Target: ArnR1-like winged helix-turn-helix domain-containing protein, from the DPANN group.

Target sequence: MARDKTDIICDVLQIISKKGGSIKPTRLMYGSNLSHKQMKLYTEEMIKKSWIKKIENNEKQLIEITDNGRRILEKLLEMREFEITMGLRRTEE

Starting antibody Fv, numbered sequentially along each chain: VH: QVQLVQSGAEVKKPGASVKVSCKASGYTGTLWEIHWVRQAPGQGLEWMGYIVLYRGDTKYNEKFKGKATMTSDTSASTAYMELSSLRSDDTAVYYCARDGSGDVQSFLYWGQGTTVTVSS VL: DIVMTQSPSTLSASVGDRVTITCKASQSVYDFLAWYQQKPGKAPKLLISDATTLASGVPSRFSGSGSGTEFTLTISSLQPDDFATYFCQQDLKYPYTFGQGTKLEIK

Predicted complex (target, then binder):
Amino acid sequence: MARDKTDIICDVLQIISKKGGSIKPTRLMYGSNLSHKQMKLYTEEMIKKSWIKKIENNEKQLIEITDNGRRILEKLLEMREFEITMGLRRTEE
Amino acid sequence: QVQLVQSGAEVKKPGASVKVSCKASGYTGTLWEIHWVRQAPGQGLEWMGYIVLYRGDTKYNEKFKGKATMTSDTSASTAYMELSSLRSDDTAVYYCARDGSGDVQSFLYWGQGTTVTVSS
Amino acid sequence: DIVMTQSPSTLSASVGDRVTITCKASQSVYDFLAWYQQKPGKAPKLLISDATTLASGVPSRFSGSGSGTEFTLTISSLQPDDFATYFCQQDLKYPYTFGQGTKLEIK
């Protein structure tokens, strides 16, 4: 069953946050199970929404979660937890 | 900036429990993973699992389910790992570790290790 | 679980030598491969992240190469401080797994 857009956004933000707030694009792509095309589309949209930004560190491009991204992530995680508590979302082991 | 400081060495008898602590400093995120790794004497490294320090979410290596219990105290920025029903083959050094961020994503930060010795 | 196999298990070398340690994964880990150095009584120290990225403060004589299933750690000119045990680790999939280690000894 394919993830919906909201789940993908939550997974992306969560991975960046769990890895200290910034991450290499390749780790983000593989860690969130995105194709190269999906990676481009989602990161461009999330940049436009100011949830993430690209930064450059010593010739390397990184993706960083913003304060707005952290706020959105908190809401998305609360929603996911509510869905699990109400039996509307399955948990994986 | 990031520092992980572990509790001191423990000597225990078979059947007892032990609780190892790992205090994190320099920590600014809300979802940071604290990983636990063990090393038996003269042996290699085994990943045991992680806890997300400020949410309490855990992931266990199946090998250690039932043996290890990971908890946290967010007010103290401290992760704990409890080992139950100790046996002599639980004798090891137990490390906590944390990923770097940015372009260095592997276990960049390690605690000093806690030696747990289980003997009669 | 992804099995990580290092070779050789023990390596004897002299100061100034070029040494190479190999790590093989039982399935592709892409470039999600780390190298650690460990001295007796000390925690492991990260040398290389993502197969090739040198951690801050690690001497440039250390380098990593490879992708997929085969990886190499190279020390271009061995120094006295480099005599230690080296571990590779995959961090693509849980459970994260380490190689069995390579002990680098002075000849």

All structures and binding outcomes described here were computed, and none came from an assay.

## Candidate 1

Under heavy-chain Y50F+S101N, the interface was predicted to become far weaker than that of the starting design, which remained the running best. Heavy-chain Y50 had grazed target K18, and heavy-chain S101 had rested against target G20. The variant could not be placed reliably on the target, so neither the lost hydroxyl nor the larger asparagine could be singled out.

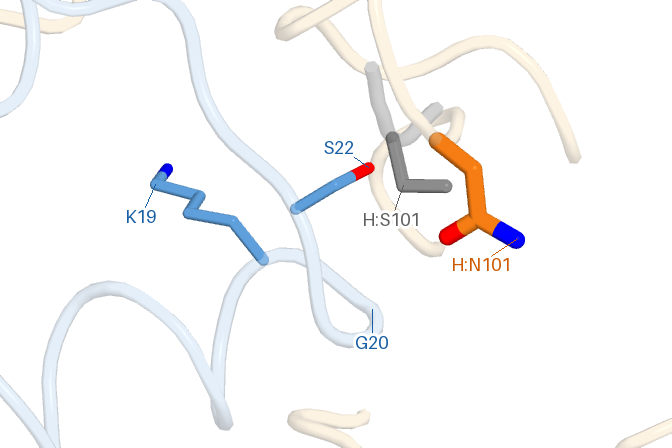
Heavy-chain S101N, with the old side chain in gray, the new one in orange, and target K19, G20 and S22 in blue. Here and below, any dashes link polar atoms that lie close in one sampled model; only those that persist from model to model count as bonds in the text.

## Candidate 2

For the heavy-chain V52W+D99E variant, predicted binding strength grew, and both mutations were carried forward. Valine had scarcely reached target K18, whereas tryptophan packed against Q14 and K18 on the target helix. Glutamate kept the salt bridge to target K19. Heavy-chain W32 and Y54 gained contacts, while heavy-chain S101 and G102 lost some. The broad indole plausibly covered the helix better, although the mutations were tested together.

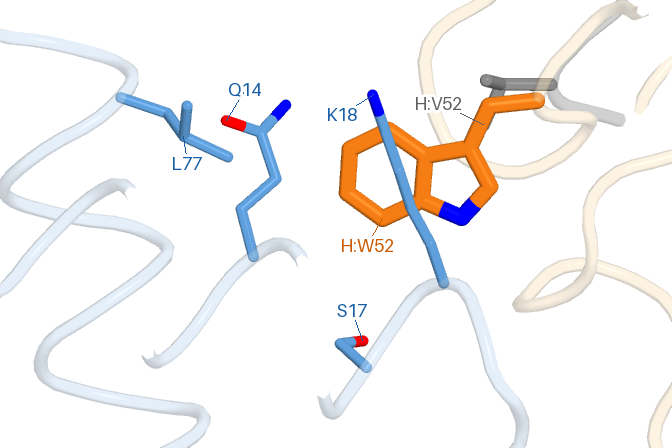
Heavy-chain V52W beside target Q14, S17, K18 and L77.

## Candidate 3

In modelled binding, the heavy-chain W52Q variant was severely impaired relative to the running best and was dropped. Glutamine still met target K18 but no longer Q14. The salt bridge from heavy-chain E33 to target K19 and the hydrogen bond from heavy-chain Y54 to target E74 also disappeared. This suggested that the large CDR-H2 ring both supplied packing and steadied its neighbours.

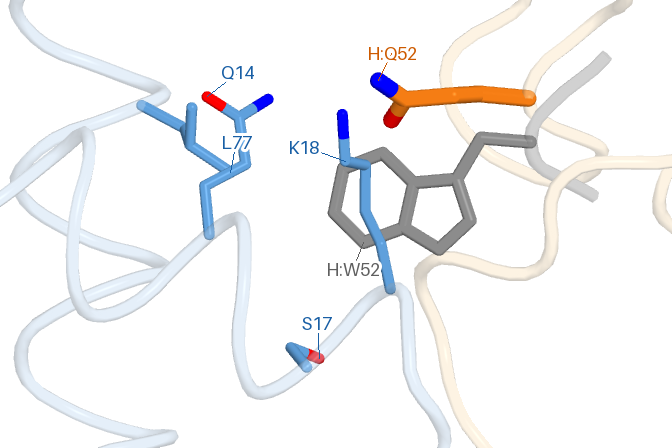
Heavy-chain W52Q beside target Q14, S17, K18 and L77.

## Candidate 4

On this prediction, heavy-chain L31R + light-chain T53S made binding stronger, and the pair joined the running best. Leucine had brushed target S17 and K18, while arginine lay against target R70 despite their shared charge. Serine lacked threonine's hydrogen bond to target K60. These local changes did not explain the gain, though new packing between heavy-chain W52 and target S17 may have contributed.

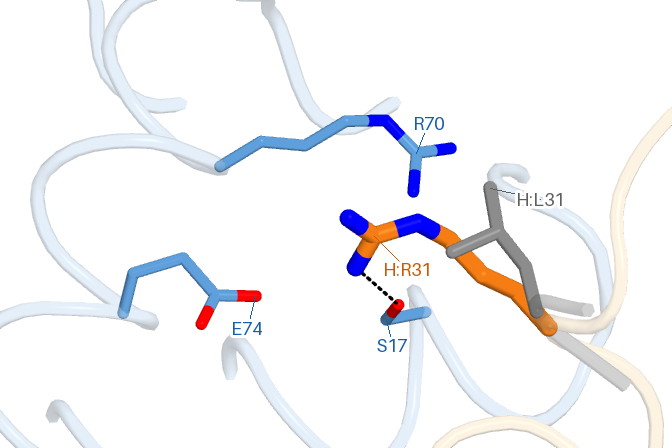
Heavy-chain L31R with target S17, R70 and E74.

## Candidate 5

After light-chain F32D, the binder was predicted to hold the target more tightly than the running best did, and the mutation was kept. In CDR-L1, phenylalanine had lain against target T26, R27 and Y30. Aspartate still met R27, hydrogen-bonded to T26 and formed a salt bridge with target K24, so an acid appeared to suit this basic patch better. Elsewhere, heavy-chain D57 gained a salt bridge to target K18, while light-chain D91 lost one to target R27.

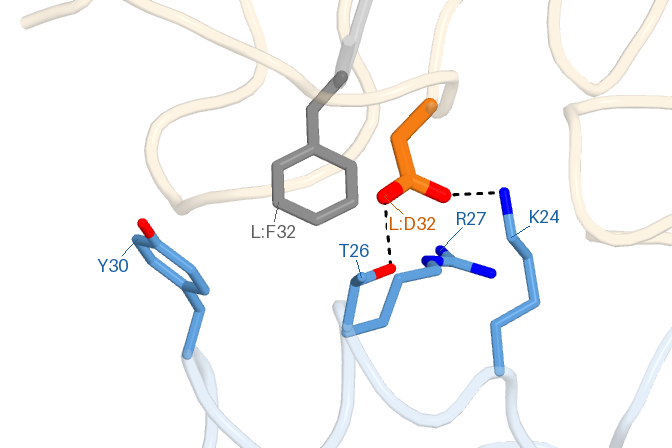
Light-chain F32D with target K24, T26, R27 and Y30.

## Candidate 6

With heavy-chain Y50K + light-chain Y96F, the computed hold on the target loosened greatly, and the running best stood. Heavy-chain Y50 had packed against and hydrogen-bonded to target K18, and light-chain Y96 had hydrogen-bonded to target K19 and R27. Neither replacement kept a stable contact. Phenylalanine lacked the bonding hydroxyl, and lysine may have been repelled by the basic surface.

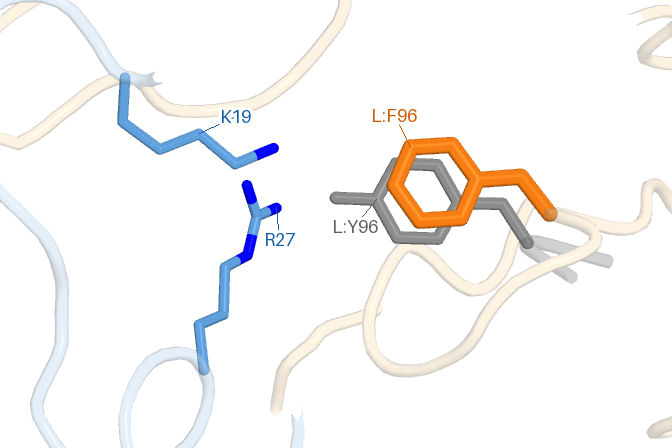
Light-chain Y96F near target K19 and R27.

## Candidate 7

Under heavy-chain D103S+Q105E, the modelled interface became weaker, and neither CDR-H3 mutation was retained. Serine preserved the hydrogen bonds to target N58 and K60 but stopped packing against N58. Glutamate gained packing and a salt bridge with target R27 but lost the hydrogen bond to the target S22 backbone. Glutamine's ability to donate a hydrogen bond may have mattered more than added charge, though the serine could equally have been responsible.

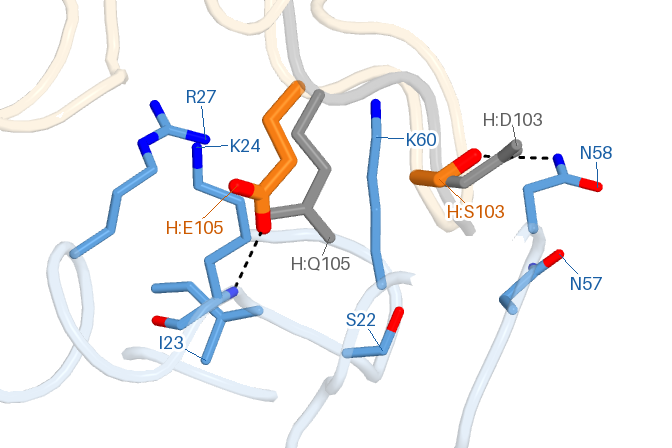
Heavy-chain D103S+Q105E with target S22, I23, K24, R27, N57, N58 and K60.

## Candidate 8

For the light-chain Y30F+K93W variant, expected binding strength shrank, and the pair was set aside. Phenylalanine kept contact with target Y30 but lost the hydrogen bond to it and the packing against target T26. Tryptophan rested on target Y30, as lysine had. Light-chain D32 also lost its contacts with target T26 and R27, so the missing hydroxyl may have helped to position CDR-L1.

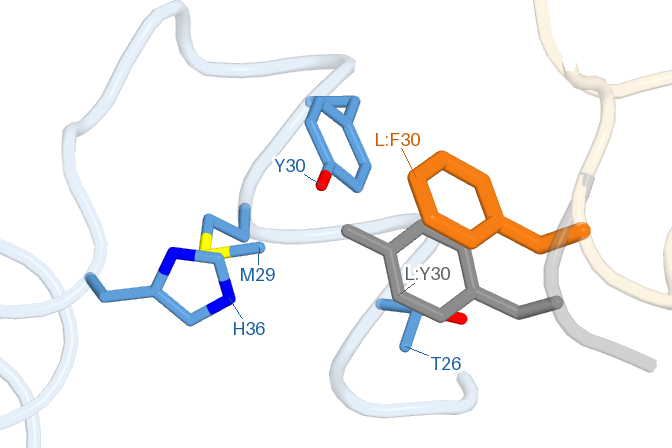
Light-chain Y30F with target T26, M29, Y30 and H36.

## Candidate 9

In predicted binding, the light-chain A55L variant was essentially unchanged, and alanine was retained. Neither residue at this CDR-L2 position made lasting contact with the target, so the extra hydrophobic bulk presumably had nothing to engage.

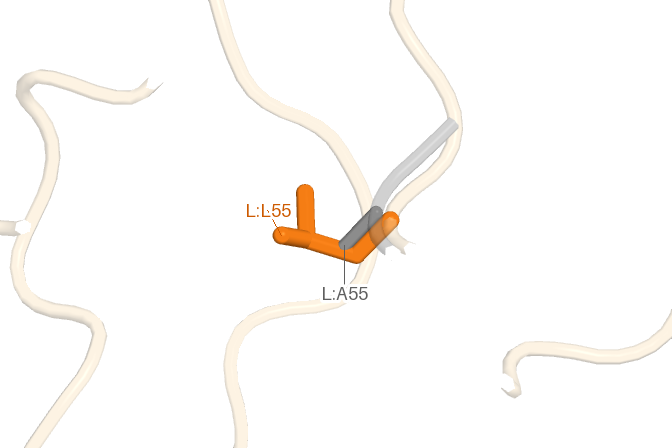
Light-chain A55L, with no target residue close enough to be drawn.

## Candidate 10

On this prediction, heavy-chain Y54R + light-chain S53R made binding weaker, leaving the running best in place. Heavy-chain R54 exchanged tyrosine's packing and hydrogen bond with target E74 for a salt bridge. Light-chain S53 had hydrogen-bonded to target K60 in the running best. Its replacement reached the target N58 backbone but set a positive charge beside K60. That repulsion, or the loss of heavy-chain Y50 and D57 contacts with target K18, may have outweighed the new bonds.

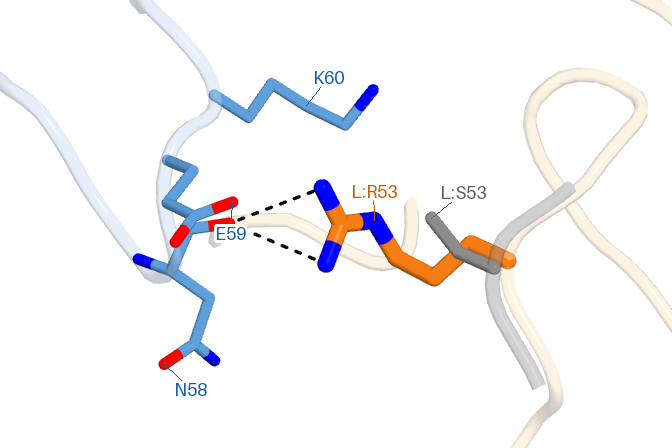
Light-chain S53R beside target N58, E59 and K60.

## Candidate 11

After heavy-chain G102R, the binder was expected to hold the target about as tightly as the running best did, and glycine stayed. It had only skimmed target S22, N57 and L62, whereas arginine formed a salt bridge with target E64. The cost of ordering and desolvating a long charged side chain may have cancelled that gain.

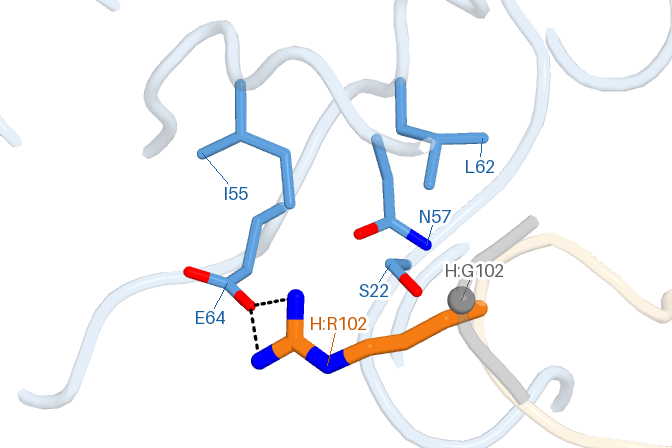
Heavy-chain G102R with target S22, I55, N57, L62 and E64.

## Candidate 12

With heavy-chain E99R + light-chain D50Q, the predicted hold loosened sharply, and both mutations were discarded. Heavy-chain E99 had formed salt bridges with target K19 and R27, and light-chain D50 with target K24 and K60. No dependable bound arrangement emerged for the variant. Removing two acids and adding a base probably spoiled the charge match.

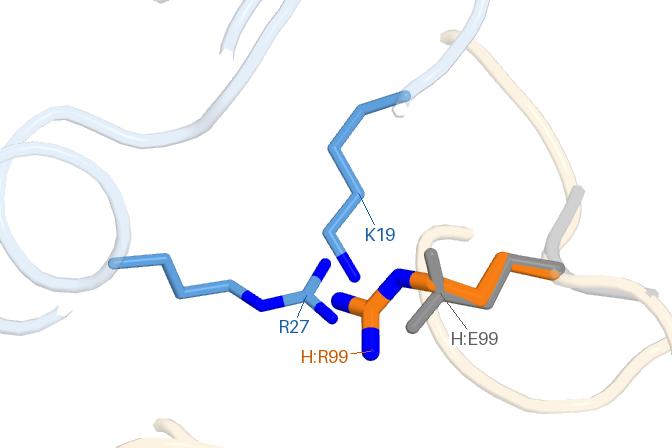
Heavy-chain E99R, laid onto the earlier design's pose, near target K19 and R27.

## Candidate 13

Under heavy-chain E99D + light-chain D91K, the computed interface became much weaker, and the running best was kept. The shorter acid hardly reached target K19 and lost both of glutamate's salt bridges. Lysine retained a backbone hydrogen bond to target R27 but brought a like charge close to it. Reduced reach and repulsion were both plausible causes.

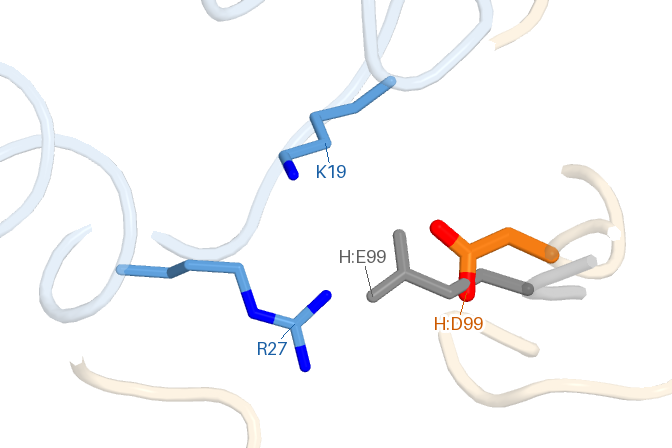
Heavy-chain E99D near target K19 and R27.

## Candidate 14

For the light-chain Y30K variant, modelled binding strength fell, and tyrosine was retained. Its ring had packed against target T26 and Y30, with a hydrogen bond to the latter, whereas lysine only brushed target Y30. Together with candidate 8, this suggested that the site favored a ring bearing a hydroxyl.

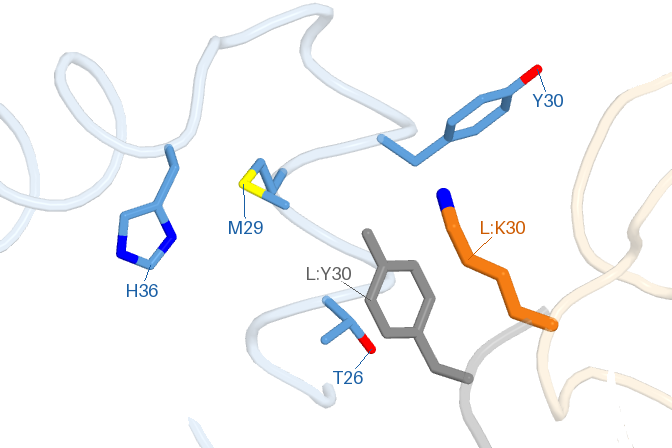
Light-chain Y30K with target T26, M29, Y30 and H36.

## Candidate 15

In predicted binding, the heavy-chain Q105F + light-chain D50T variant was impaired, and it was not adopted. Phenylalanine lay against target K24 and L62 and kept a backbone bond to target R27, but lacked glutamine's side-chain hydrogen bonds to target S22, K24 and R27. Threonine still touched target K24 and K60 without aspartate's salt bridges. Packing apparently did not compensate for the polar contacts lost.

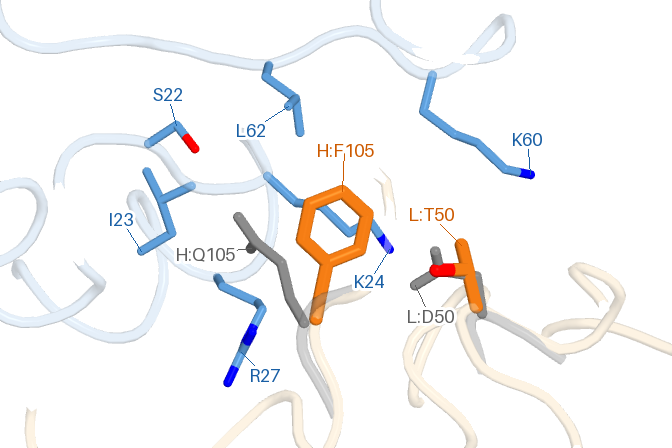
Heavy-chain Q105F + light-chain D50T with target S22, I23, K24, R27, K60 and L62.

## Overall best and target preferences

Candidate 5 was the overall best, with far stronger predicted binding than the starting design and a confidently modelled interface. It carried heavy-chain L31R+V52W+D99E and light-chain F32D+T53S.

Final sequence: VH: QVQLVQSGAEVKKPGASVKVSCKASGYTGTRWEIHWVRQAPGQGLEWMGYIWLYRGDTKYNEKFKGKATMTSDTSASTAYMELSSLRSDDTAVYYCAREGSGDVQSFLYWGQGTTVTVSS VL: DIVMTQSPSTLSASVGDRVTITCKASQSVYDDLAWYQQKPGKAPKLLISDATSLASGVPSRFSGSGSGTEFTLTISSLQPDDFATYFCQQDLKYPYTFGQGTKLEIK

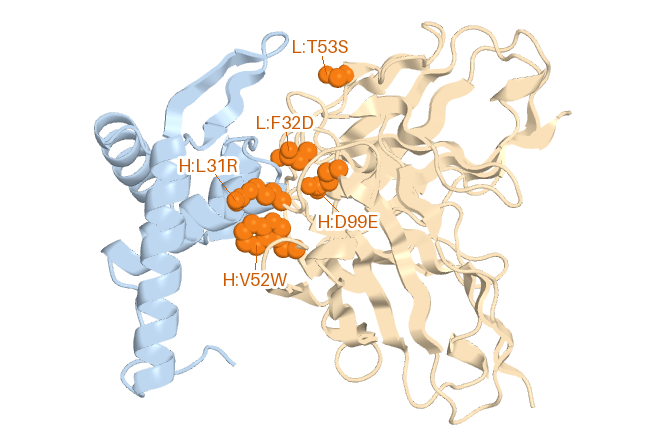
The whole final complex, with the target in pale blue, the binder in pale orange, and side chains that differ from the start as orange spheres.

The predictions favored acids facing the target's basic K18, K19, K24, R27 and K60. These were heavy-chain E33, D57 and E99 and light-chain D31, D32 and D50, of which only D32 was tested alone. They also favored a large aromatic at heavy-chain 52, against target Q14, S17 and K18, and tyrosine at light-chain 30, against target T26 and Y30. Single mutations supported both choices. Paired mutations pointed less directly to hydrogen-bonding side chains at heavy-chain Y50 and Q105 and light-chain Y96.

The predictions generally disfavored removing those rings, hydroxyls and acids, or placing lysine or arginine against the basic surface, although heavy-chain R31 was tolerated beside target R70. A new salt bridge did not by itself ensure better predicted binding, and added bulk at light-chain 55, away from the target, brought no benefit.